# Reading a Nanobody Interface on a SnoaL-like Domain, One Change at a Time

The target is a SnoaL-like domain-containing protein from Betaproteobacteria, and the sequence shown may be one domain of a longer protein. The binder is a nanobody, a single antibody domain that reaches its target mostly through three loops, CDR1 to CDR3. No binding has been measured here: the structures and every effect on binding are a model's predictions.

Target sequence: MNLMVTIPQHGKAGELHDMRTFLADVDQFFVIEAWRVQVEECLGEGALSIEKRSGADATMSDREFRAAYEGIYQTIDGSFVGMQGGVQKCSLLAVDSTCWEISGSVEFERHMVSRYGSWPTTR

Starting nanobody: QVQLVESGGGLVQPGGSLRLSCAASGSISSMVLMGWYRQAPGEQRESVASMFRRGRIFYADSVKGRFTISRDNAKNTVALQMNSLKPEDTAVYYCHALEIVGHSGTYYWGQGTQVTVSS

This is the structural model for those sequences.
């Protein structure tokens, strides 16, 4: 059995799904206080600042993260670990502008596949 | 089709070291992602270390500075050097890889290898 689920970055109509999309989903299942963010490359307003900051292995409050990532429409390679009370609750990993590896609760994982589709699903 | 087989797990005392190895039955040079996950009983699955095709390496905070991921494309292996081991590192460690061809991907998982850190 897989230890996580994988969903596509692109919807069927070509729309991009990124952290600013997923935060509403995360909110349904978890109370996240802080994010550990590691981004090699992303696109949008504030991308350079995020890439520079995450090179120092930044932990951001949830509020800081949401503000910083509001303008980012695509993460090429990056890791986002949601924390509550110092405990990891979920992990979202963007891979090669193609897919997201997602882990958390079984309920969260099922929700994400149901909403965004399963990767590597052929079309 | 690639098969992944982990080895190198075992019982070690706190402060000790282990080297996990993941042998692939075929080429790993085209994998977009390779890495290690772990799962302890009753705990959430956790990404430990990931290596992207372009060379970026991500580590979980809990292992950064203690664990080192590496790969040898000629031998089709990925290794995890684990130093300064702690009881909380006790888990089953899984090798994984993602290959993307066109618009489809294939996930590969090993069977897992047990690491136990205990006196």
């Amino acid at each position: 059995m897989n230890l996580m689920v994988t969903i596509p970055q692109h919807g069927k109509a070509g729309e991009l799904h990124d952290m600013r999309t997923f935060l509403a989903d995360v909110d349904q299942f978890f109370v996240i206080e802080a994010w550990r963010v590691q981004v090699e490359e992303c696109l949008g307003e504030g991308a350079l600042s995020i890439e520079k900051r995450s090179g120092a292995d930044a932990t951001m409050s949830d509020r800081e993260f949401r503000a910083a990532y509001e303008g980012i429409y695509q993460t090429i390679d990056g890791s986002f670990v949601g924390m509550q009370g110092g405990v990891q609750k979920c992990s979202l990993l963007a891979v090669d502008s193609t897919c997201w590896e997602i882990s958390g609760s079984v309920e969260f994982e099922r929700h994400m596949v149901s909403r965004y589709g399963s990767w590597p699903t052929t079309r | 089709q690639v098969q992944l087989v982990e080895s190198g797990g075992g019982l070690v005392q706190p402060g000790g070291s282990l080297r996990l190895s993941c042998a692939a039955s075929g080429s790993i040079s085209s994998m977009v992602l390779m890495g290690w996950y772990r799962q302890a009983p009753g705990e959430q699955r956790e990404s430990v270390a990931s290596m992207f095709r372009r060379g970026r390496i991500f580590y979980a905070d809990s292992v950064k500075g203690r664990f080192t991921i590496s790969r040898d494309n000629a031998k089709n292996t990925v290794a995890l050097q684990m130093n300064s081991l702690k009881p909380e590192d006790t888990a089953v460690y899984y090798c994984h890889a993602l290959e993307i061809v066109g618009h489809s991907g294939t996930y590969y998982w090993g069977q897992g290898t047990q690491v136990t850190v205990s006196s």

Both chains are numbered sequentially from their first residue, so the nanobody numbers do not follow an antibody scheme.

The site is mostly β-strand, with loops at its edges. Target Met4, Leu93 and Val95 offer greasy surface, and target Trp119 and Pro120 add more near the chain's end. Around them sit acids: target Glu40, Asp57, Asp77, Asp96 and Glu101. The starting nanobody is modeled with Leu33, Phe52 and Phe58 on the greasy strands, while Arg53 and Arg54 form salt bridges with target Asp96 and Asp77. In the framework, Asp61 pairs with target Arg36 and Lys64 with target Asp57.

Each candidate below is compared with the incumbent, the best design so far.

## 1. Gly105Leu

Gly105 lies in CDR3, where it only grazes target Trp119 and Pro120. The change gives it a bulky, greasy side chain.

Model says Gly105Leu weakens the interface with the target. The incumbent stays. The model cannot settle on a pose it trusts, so the new contacts are unknown. Perhaps leucine's bulk crowds a spot where glycine had no side chain at all.

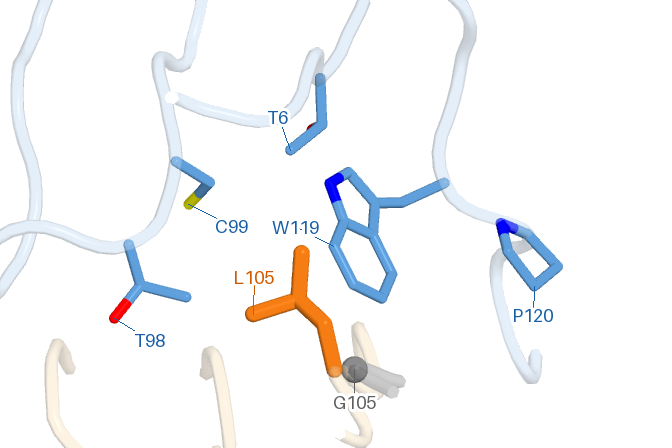
Gly105Leu beside target Trp119 and Pro120, with the old side chain in gray, the new one in orange and the target's residues in blue. Each close-up shows one of several predicted models, with close polar atoms joined by dashes; a bond that most other predictions lack is treated as absent in the text.

## 2. Arg56Gln

Arg56, in CDR2, packs against target Glu40 but makes no salt bridge with it. Glutamine is shorter and uncharged.

In the event of Arg56Gln, affinity for the target will probably increase. This candidate becomes the incumbent, and Gln56 is carried forward. The Gln56 side chain hydrogen-bonds to the backbone of target Glu40 and still packs there. That new bond may explain the gain, although Phe52, Phe58 and Tyr107 each lose a packing contact.

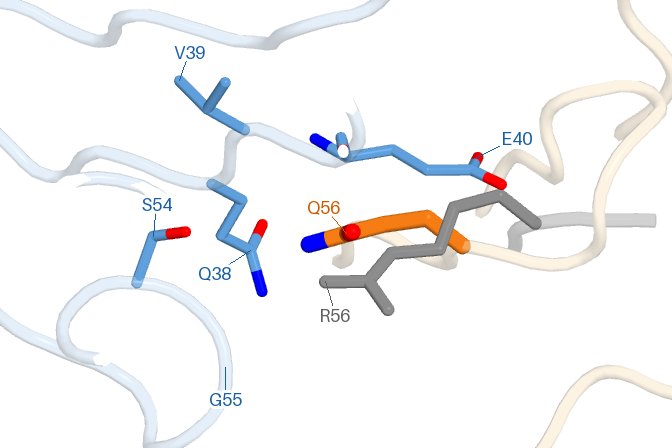
Arg56Gln near target Gln38, Val39 and Glu40.

## 3. Val32Ala

Val32, in CDR1, packs on target Val95 and Asp96. Alanine keeps the greasy character but trims the side chain.

Adding Val32Ala to the binder should make binding no different. The incumbent stays. Ala32 makes only light contact with the same two residues. Elsewhere, Asp61 and Tyr107 gain packing, while Ser104 and Gly105 lose contacts with target Pro120. The gains and losses may roughly cancel.

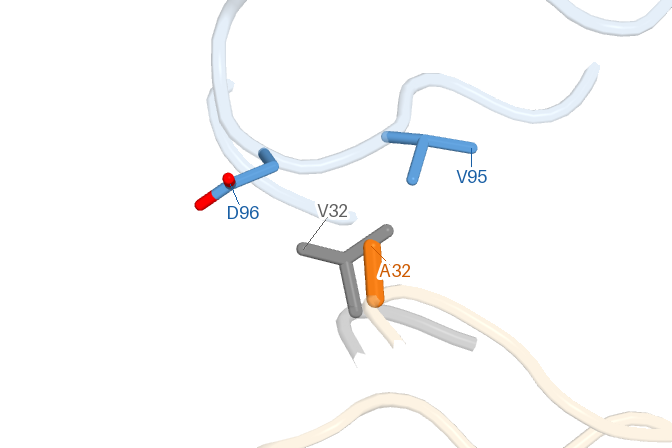
Val32Ala facing target Val95 and Asp96.

## 4. Tyr107His

Tyr107, in CDR3, is busy. It hydrogen-bonds to target Glu101, packs on target Glu101, Thr121 and Arg123, and pairs backbone to backbone with target Thr122. Histidine is a smaller, more polar ring.

When Tyr107His is modeled, the complex with the target is strongly destabilized. The incumbent stays. No trustworthy pose emerges, so it is unclear which of tyrosine's contacts survive, and the contacts alone do not explain so large a drop.

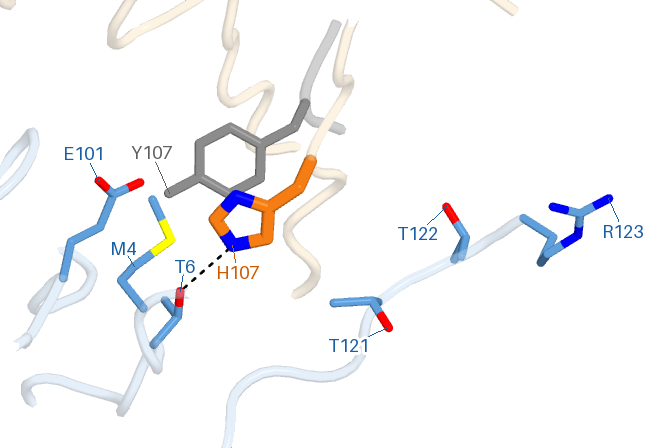
Tyr107His among target Met4, Glu101, Thr121, Thr122 and Arg123.

## 5. His103Arg with Tyr107His

This candidate pairs the previous change with a second one in CDR3. His103 gives a backbone hydrogen bond to target Trp119; Tyr107 has the contacts just described.

Tried His103Arg with Tyr107His; binding to the target drops, per model. The incumbent stays. Again the modeled pose is too uncertain to read. Tyr107His alone also falls, so it may account for the loss here, but the pair cannot show what His103Arg contributes.

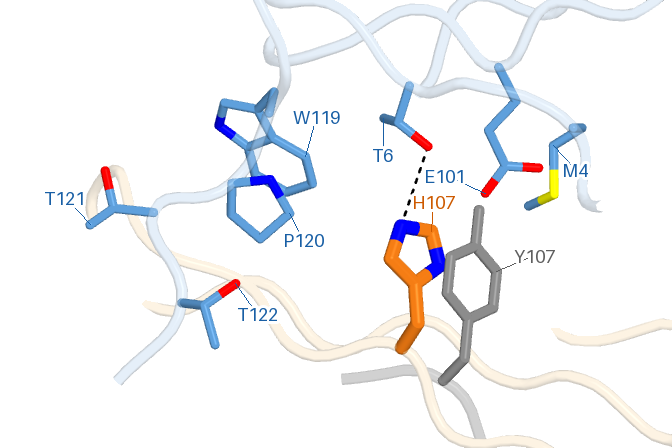
Tyr107His near target Met4, Thr6, Glu101 and Thr122.

## 6. Phe58Trp with Tyr59Trp

Both residues are in CDR2. Phe58 packs on target Gln38, Ser79 and Leu93, and the backbone of Tyr59 hydrogen-bonds to target Arg36. Both become tryptophan, the largest side chain.

Model says Phe58Trp with Tyr59Trp weakens the interface with the target. The incumbent stays. The placement of both tryptophans is unreliable. The added bulk may not fit against the strands, though the pair does not reveal which change matters.

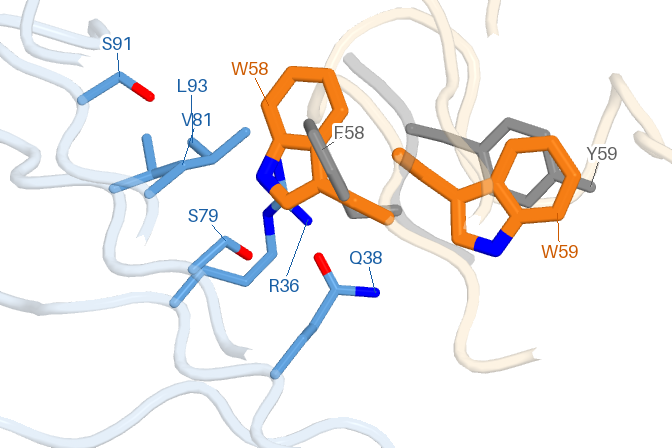
Phe58Trp and Tyr59Trp over target Arg36, Gln38, Ser79 and Leu93.

## 7. Leu98Gln with Ile100Val

In CDR3, Leu98 lightly touches target Val95 and Glu101, and Ile100 packs on target Thr98 and Trp119. The first change swaps a greasy side chain for a polar one; the second only shortens a greasy one.

In the event of Leu98Gln with Ile100Val, affinity for the target will probably decrease sharply. The incumbent stays. The model offers no dependable pose. Polar glutamine beside greasy neighbors is the likelier culprit, but the two changes are not separated.

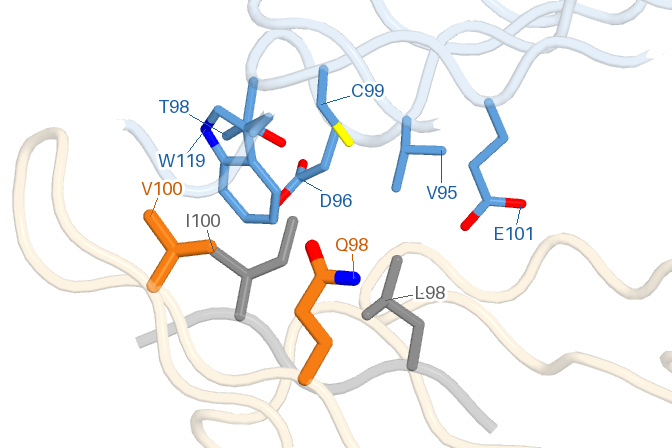
Leu98Gln and Ile100Val near target Val95, Thr98, Glu101 and Trp119.

## 8. His103Tyr with Gly105Ala

The backbone of His103 hydrogen-bonds to target Trp119, and that of Gly105 pairs with the backbones of target Pro120 and Thr122. The changes bring in a larger aromatic ring and a single methyl group.

Adding His103Tyr with Gly105Ala to the binder should make binding much weaker. The incumbent stays. With no confident placement, the fate of those backbone bonds is unknown. Even a small side chain at 105 may be unwelcome, but His103Tyr could share the blame.

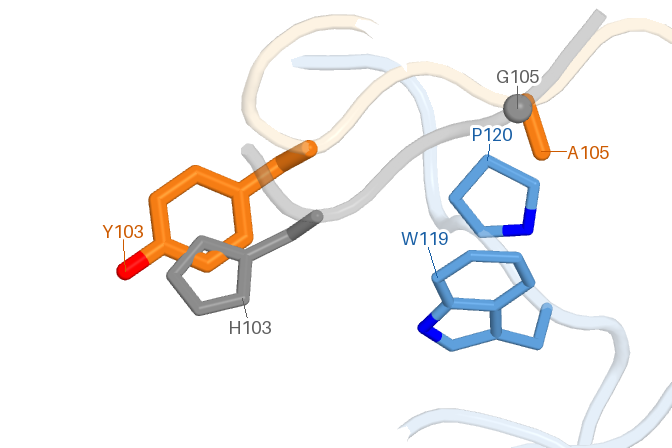
His103Tyr and Gly105Ala beside target Trp119 and Pro120.

## 9. Gln56Leu with Tyr107His

Gln56 hydrogen-bonds to the backbone of target Glu40 and packs on it. Tyr107 still has its contacts with target Glu101, Thr121, Thr122 and Arg123. Here Tyr107His returns, now alongside a greasy residue at 56.

When Gln56Leu with Tyr107His is modeled, the complex with the target is greatly stabilized. This candidate becomes the incumbent, carrying Leu56 and His107 forward. Leu56 packs on target Gln38 and Gly78; His107 packs on target Met4 and hydrogen-bonds to target Thr6. Gln44 also gains a hydrogen bond to target Glu109. Leucine may suit the packing at 56, but the contacts do not explain why His107 fares so differently here than in trial 4.

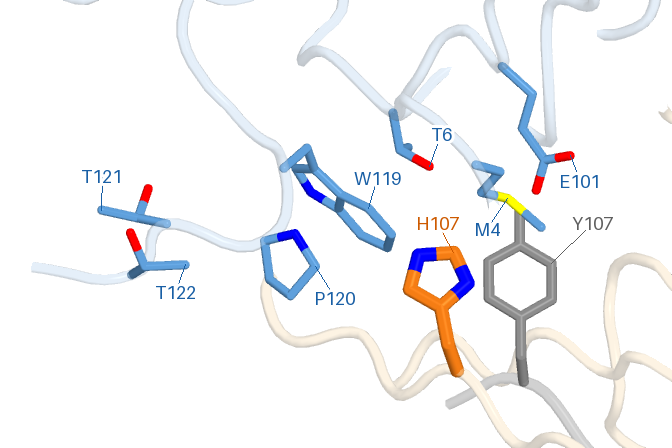
Tyr107His near target Met4, Thr6, Glu101 and Thr122.

## 10. Leu98Thr with Ile100Asn

In the new incumbent, Leu98 packs on target Trp119, and Ile100 on target Thr98 and Trp119. Both become smaller or more polar.

Tried Leu98Thr with Ile100Asn; binding to the target drops, per model. The incumbent stays. Thr98 still packs on target Trp119, but Asn100 keeps only target Thr98. His107 picks up packing on target Thr6 and Trp119, apparently without making up the difference. Loss of greasy surface is a plausible cause, shared between the two changes.

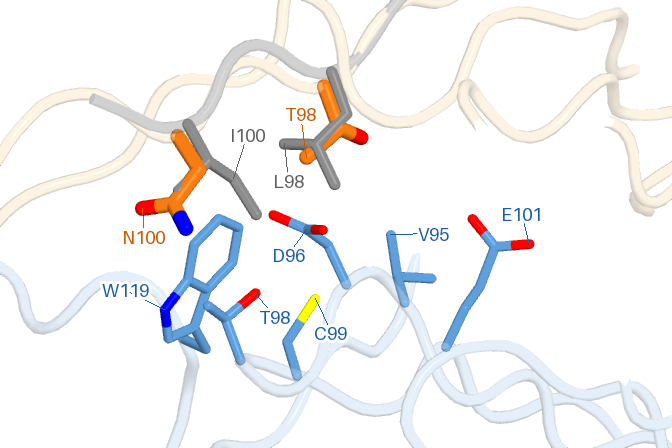
Leu98Thr and Ile100Asn near target Thr98 and Trp119.

## 11. Leu98Asn with Gly105Lys

Leu98 packs on target Trp119, which Gly105 merely brushes along with target Pro120. The changes introduce a polar side chain and a long, charged one.

Model says Leu98Asn with Gly105Lys badly weakens the interface with the target. The incumbent stays. No pose is reliable enough to give new contacts. Polarity at 98 and bulk at 105 may both hurt, and this pair cannot apportion the loss.

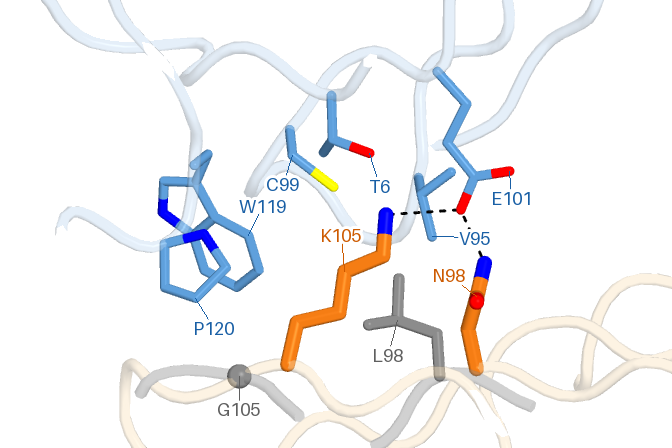
Leu98Asn and Gly105Lys near target Val95, Glu101, Trp119 and Pro120.

## 12. His103Arg

His103 now has only a light touch on target Trp119. This candidate tests arginine there by itself.

In the event of His103Arg, affinity for the target will probably stay put. The incumbent stays. Arg103 touches target Trp119 just as lightly. Leu56 gains packing on target Glu40, while His107 loses its hydrogen bond to target Thr6. A side chain with so little contact may simply have little to lose.

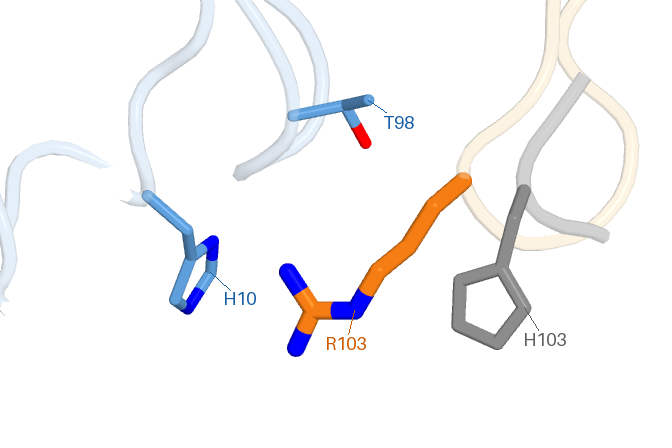
His103Arg near target His10 and Thr98.

## 13. Ile100Val with His103Tyr

Ile100 packs on target Thr98 and Trp119; His103 lightly touches target Trp119. Both changes have appeared before with other partners.

Adding Ile100Val with His103Tyr to the binder should make binding no different. The incumbent stays. Val100 keeps both packing contacts, and the backbone of Tyr103 hydrogen-bonds to target Trp119, though Leu98 loses its packing there. Valine is greasy like isoleucine, which may be why the swap is tolerated.

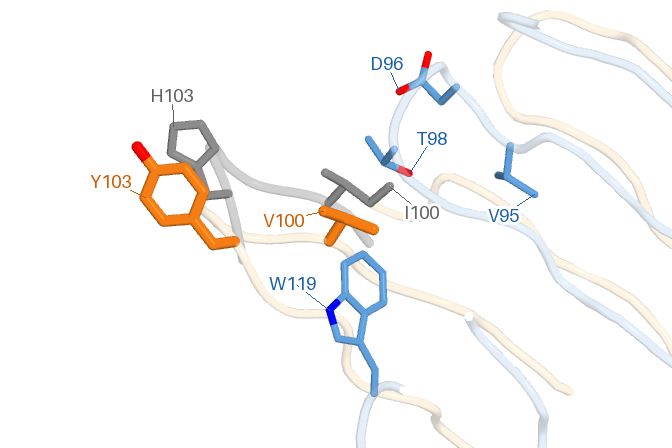
Ile100Val and His103Tyr near target Thr98 and Trp119.

## 14. Leu98Gln

Leu98 packs on target Trp119. Glutamine now replaces it with no accompanying change.

When Leu98Gln is modeled, the complex with the target is destabilized. The incumbent stays. Gln98 lies loosely near target Val95, Cys99, Glu101 and Trp119, and Leu56 gains packing on target Glu40. A polar side chain probably makes a poorer partner for these largely greasy surroundings.

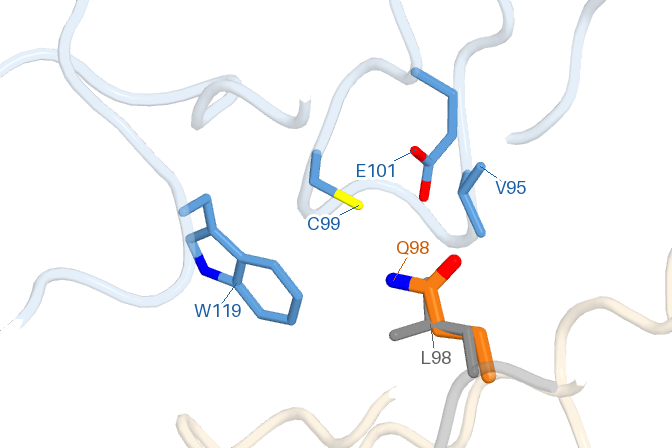
Leu98Gln near target Val95, Cys99, Glu101 and Trp119.

## 15. Arg53Lys with Phe58Leu

Arg53 holds a salt bridge with target Asp96, and Phe58 packs on target Val81, Ser91 and Leu93. Lysine keeps the positive charge; leucine keeps the greasiness but loses the ring.

Tried Arg53Lys with Phe58Leu; binding to the target drops, per model. The incumbent stays. Lys53 finds no lasting contact, and Leu58 shifts to target Gln38 and Ser79. Gln44 and Tyr59 also lose hydrogen bonds. The missing salt bridge and the missing ring are both reasonable suspects.

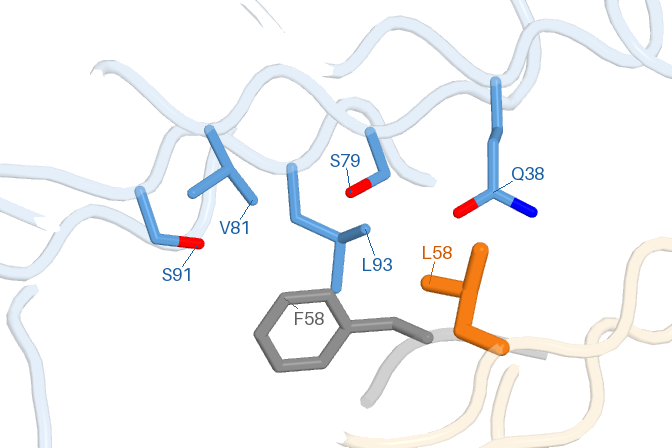
Phe58Leu over target Gln38, Ser79, Val81, Ser91 and Leu93.

## 16. Val32Ala with His96Val

Val32 packs on target Val95 and Asp96, and His96, in CDR3, packs on target Met4. One greasy side chain shrinks while a polar ring becomes a compact greasy group.

Model says Val32Ala with His96Val strengthens the interface with the target. This candidate becomes the incumbent, carrying Ala32 and Val96. Ala32 touches its neighbors lightly, and Val96 still packs on target Met4. His107 gains a hydrogen bond to target Glu101, while Leu98 and Ile100 lose packing on target Trp119. Valine may suit greasy Met4 better than histidine. Val32Ala alone was neutral on an earlier incumbent, but His96Val is never tested alone.

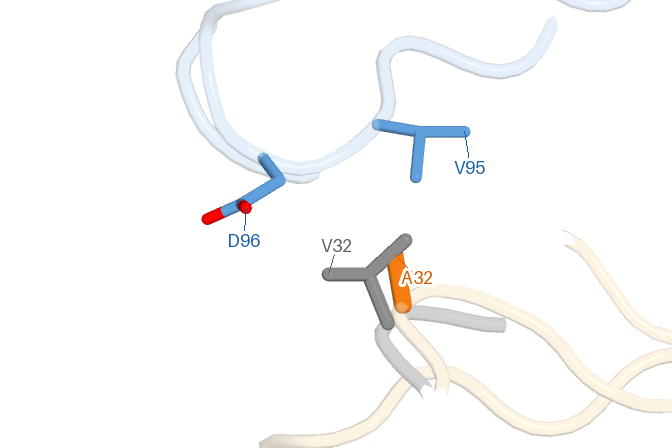
Val32Ala facing target Val95 and Asp96.

## The overall best

The last candidate is the overall best, and it is predicted to bind far better than the start. It differs by four changes: Val32Ala, Arg56Leu, His96Val and Tyr107His.

Final nanobody: QVQLVESGGGLVQPGGSLRLSCAASGSISSMALMGWYRQAPGEQRESVASMFRRGLIFYADSVKGRFTISRDNAKNTVALQMNSLKPEDTAVYYCVALEIVGHSGTHYWGQGTQVTVSS

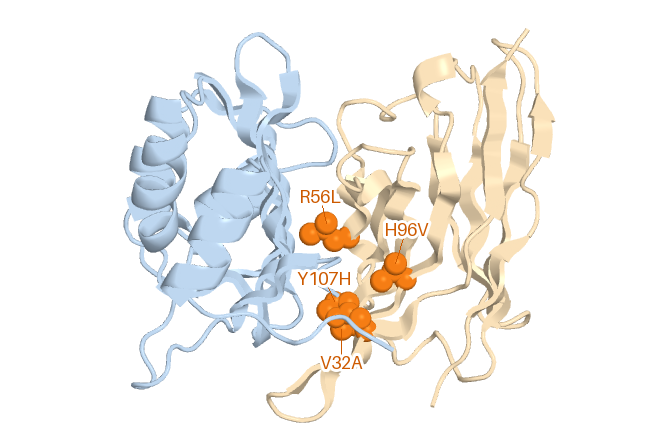
The whole final complex, with the target in pale blue, the binder in pale orange and the side chains that differ from the start as orange spheres.

## What this target wants from a binder

The predictions favor a greasy center ringed by charge. In the final model, binder Leu33, Phe52 and Phe58 cover target Leu93, Val95 and their neighbors. Keeping phenylalanine at 58 looks prudent, since both candidates that replace it fall, though each carries a second change. Position 56 favors an uncharged side chain over arginine: glutamine helps alone, and leucine appears in the large gain alongside His107. At 96, compact and greasy valine looks promising against target Met4, but its own effect is unproven.

Charges belong at the rim. Arg53 and Arg54 meet target acids, Asp61 meets target Arg36, and Lys64 meets target Asp57. Lysine is a doubtful stand-in at 53, where it was tried only with Phe58Leu.

In CDR3, position 98 favors leucine: glutamine alone is worse, and every polar replacement sits in a losing candidate. Position 100 accepts valine, while asparagine is suspect. Position 105 is best left as glycine. Position 103 is more forgiving, with arginine neutral by itself. Position 107 depends on context: histidine fails beside Gln56 yet belongs to the best design beside Leu56, so it should be judged together with its surroundings.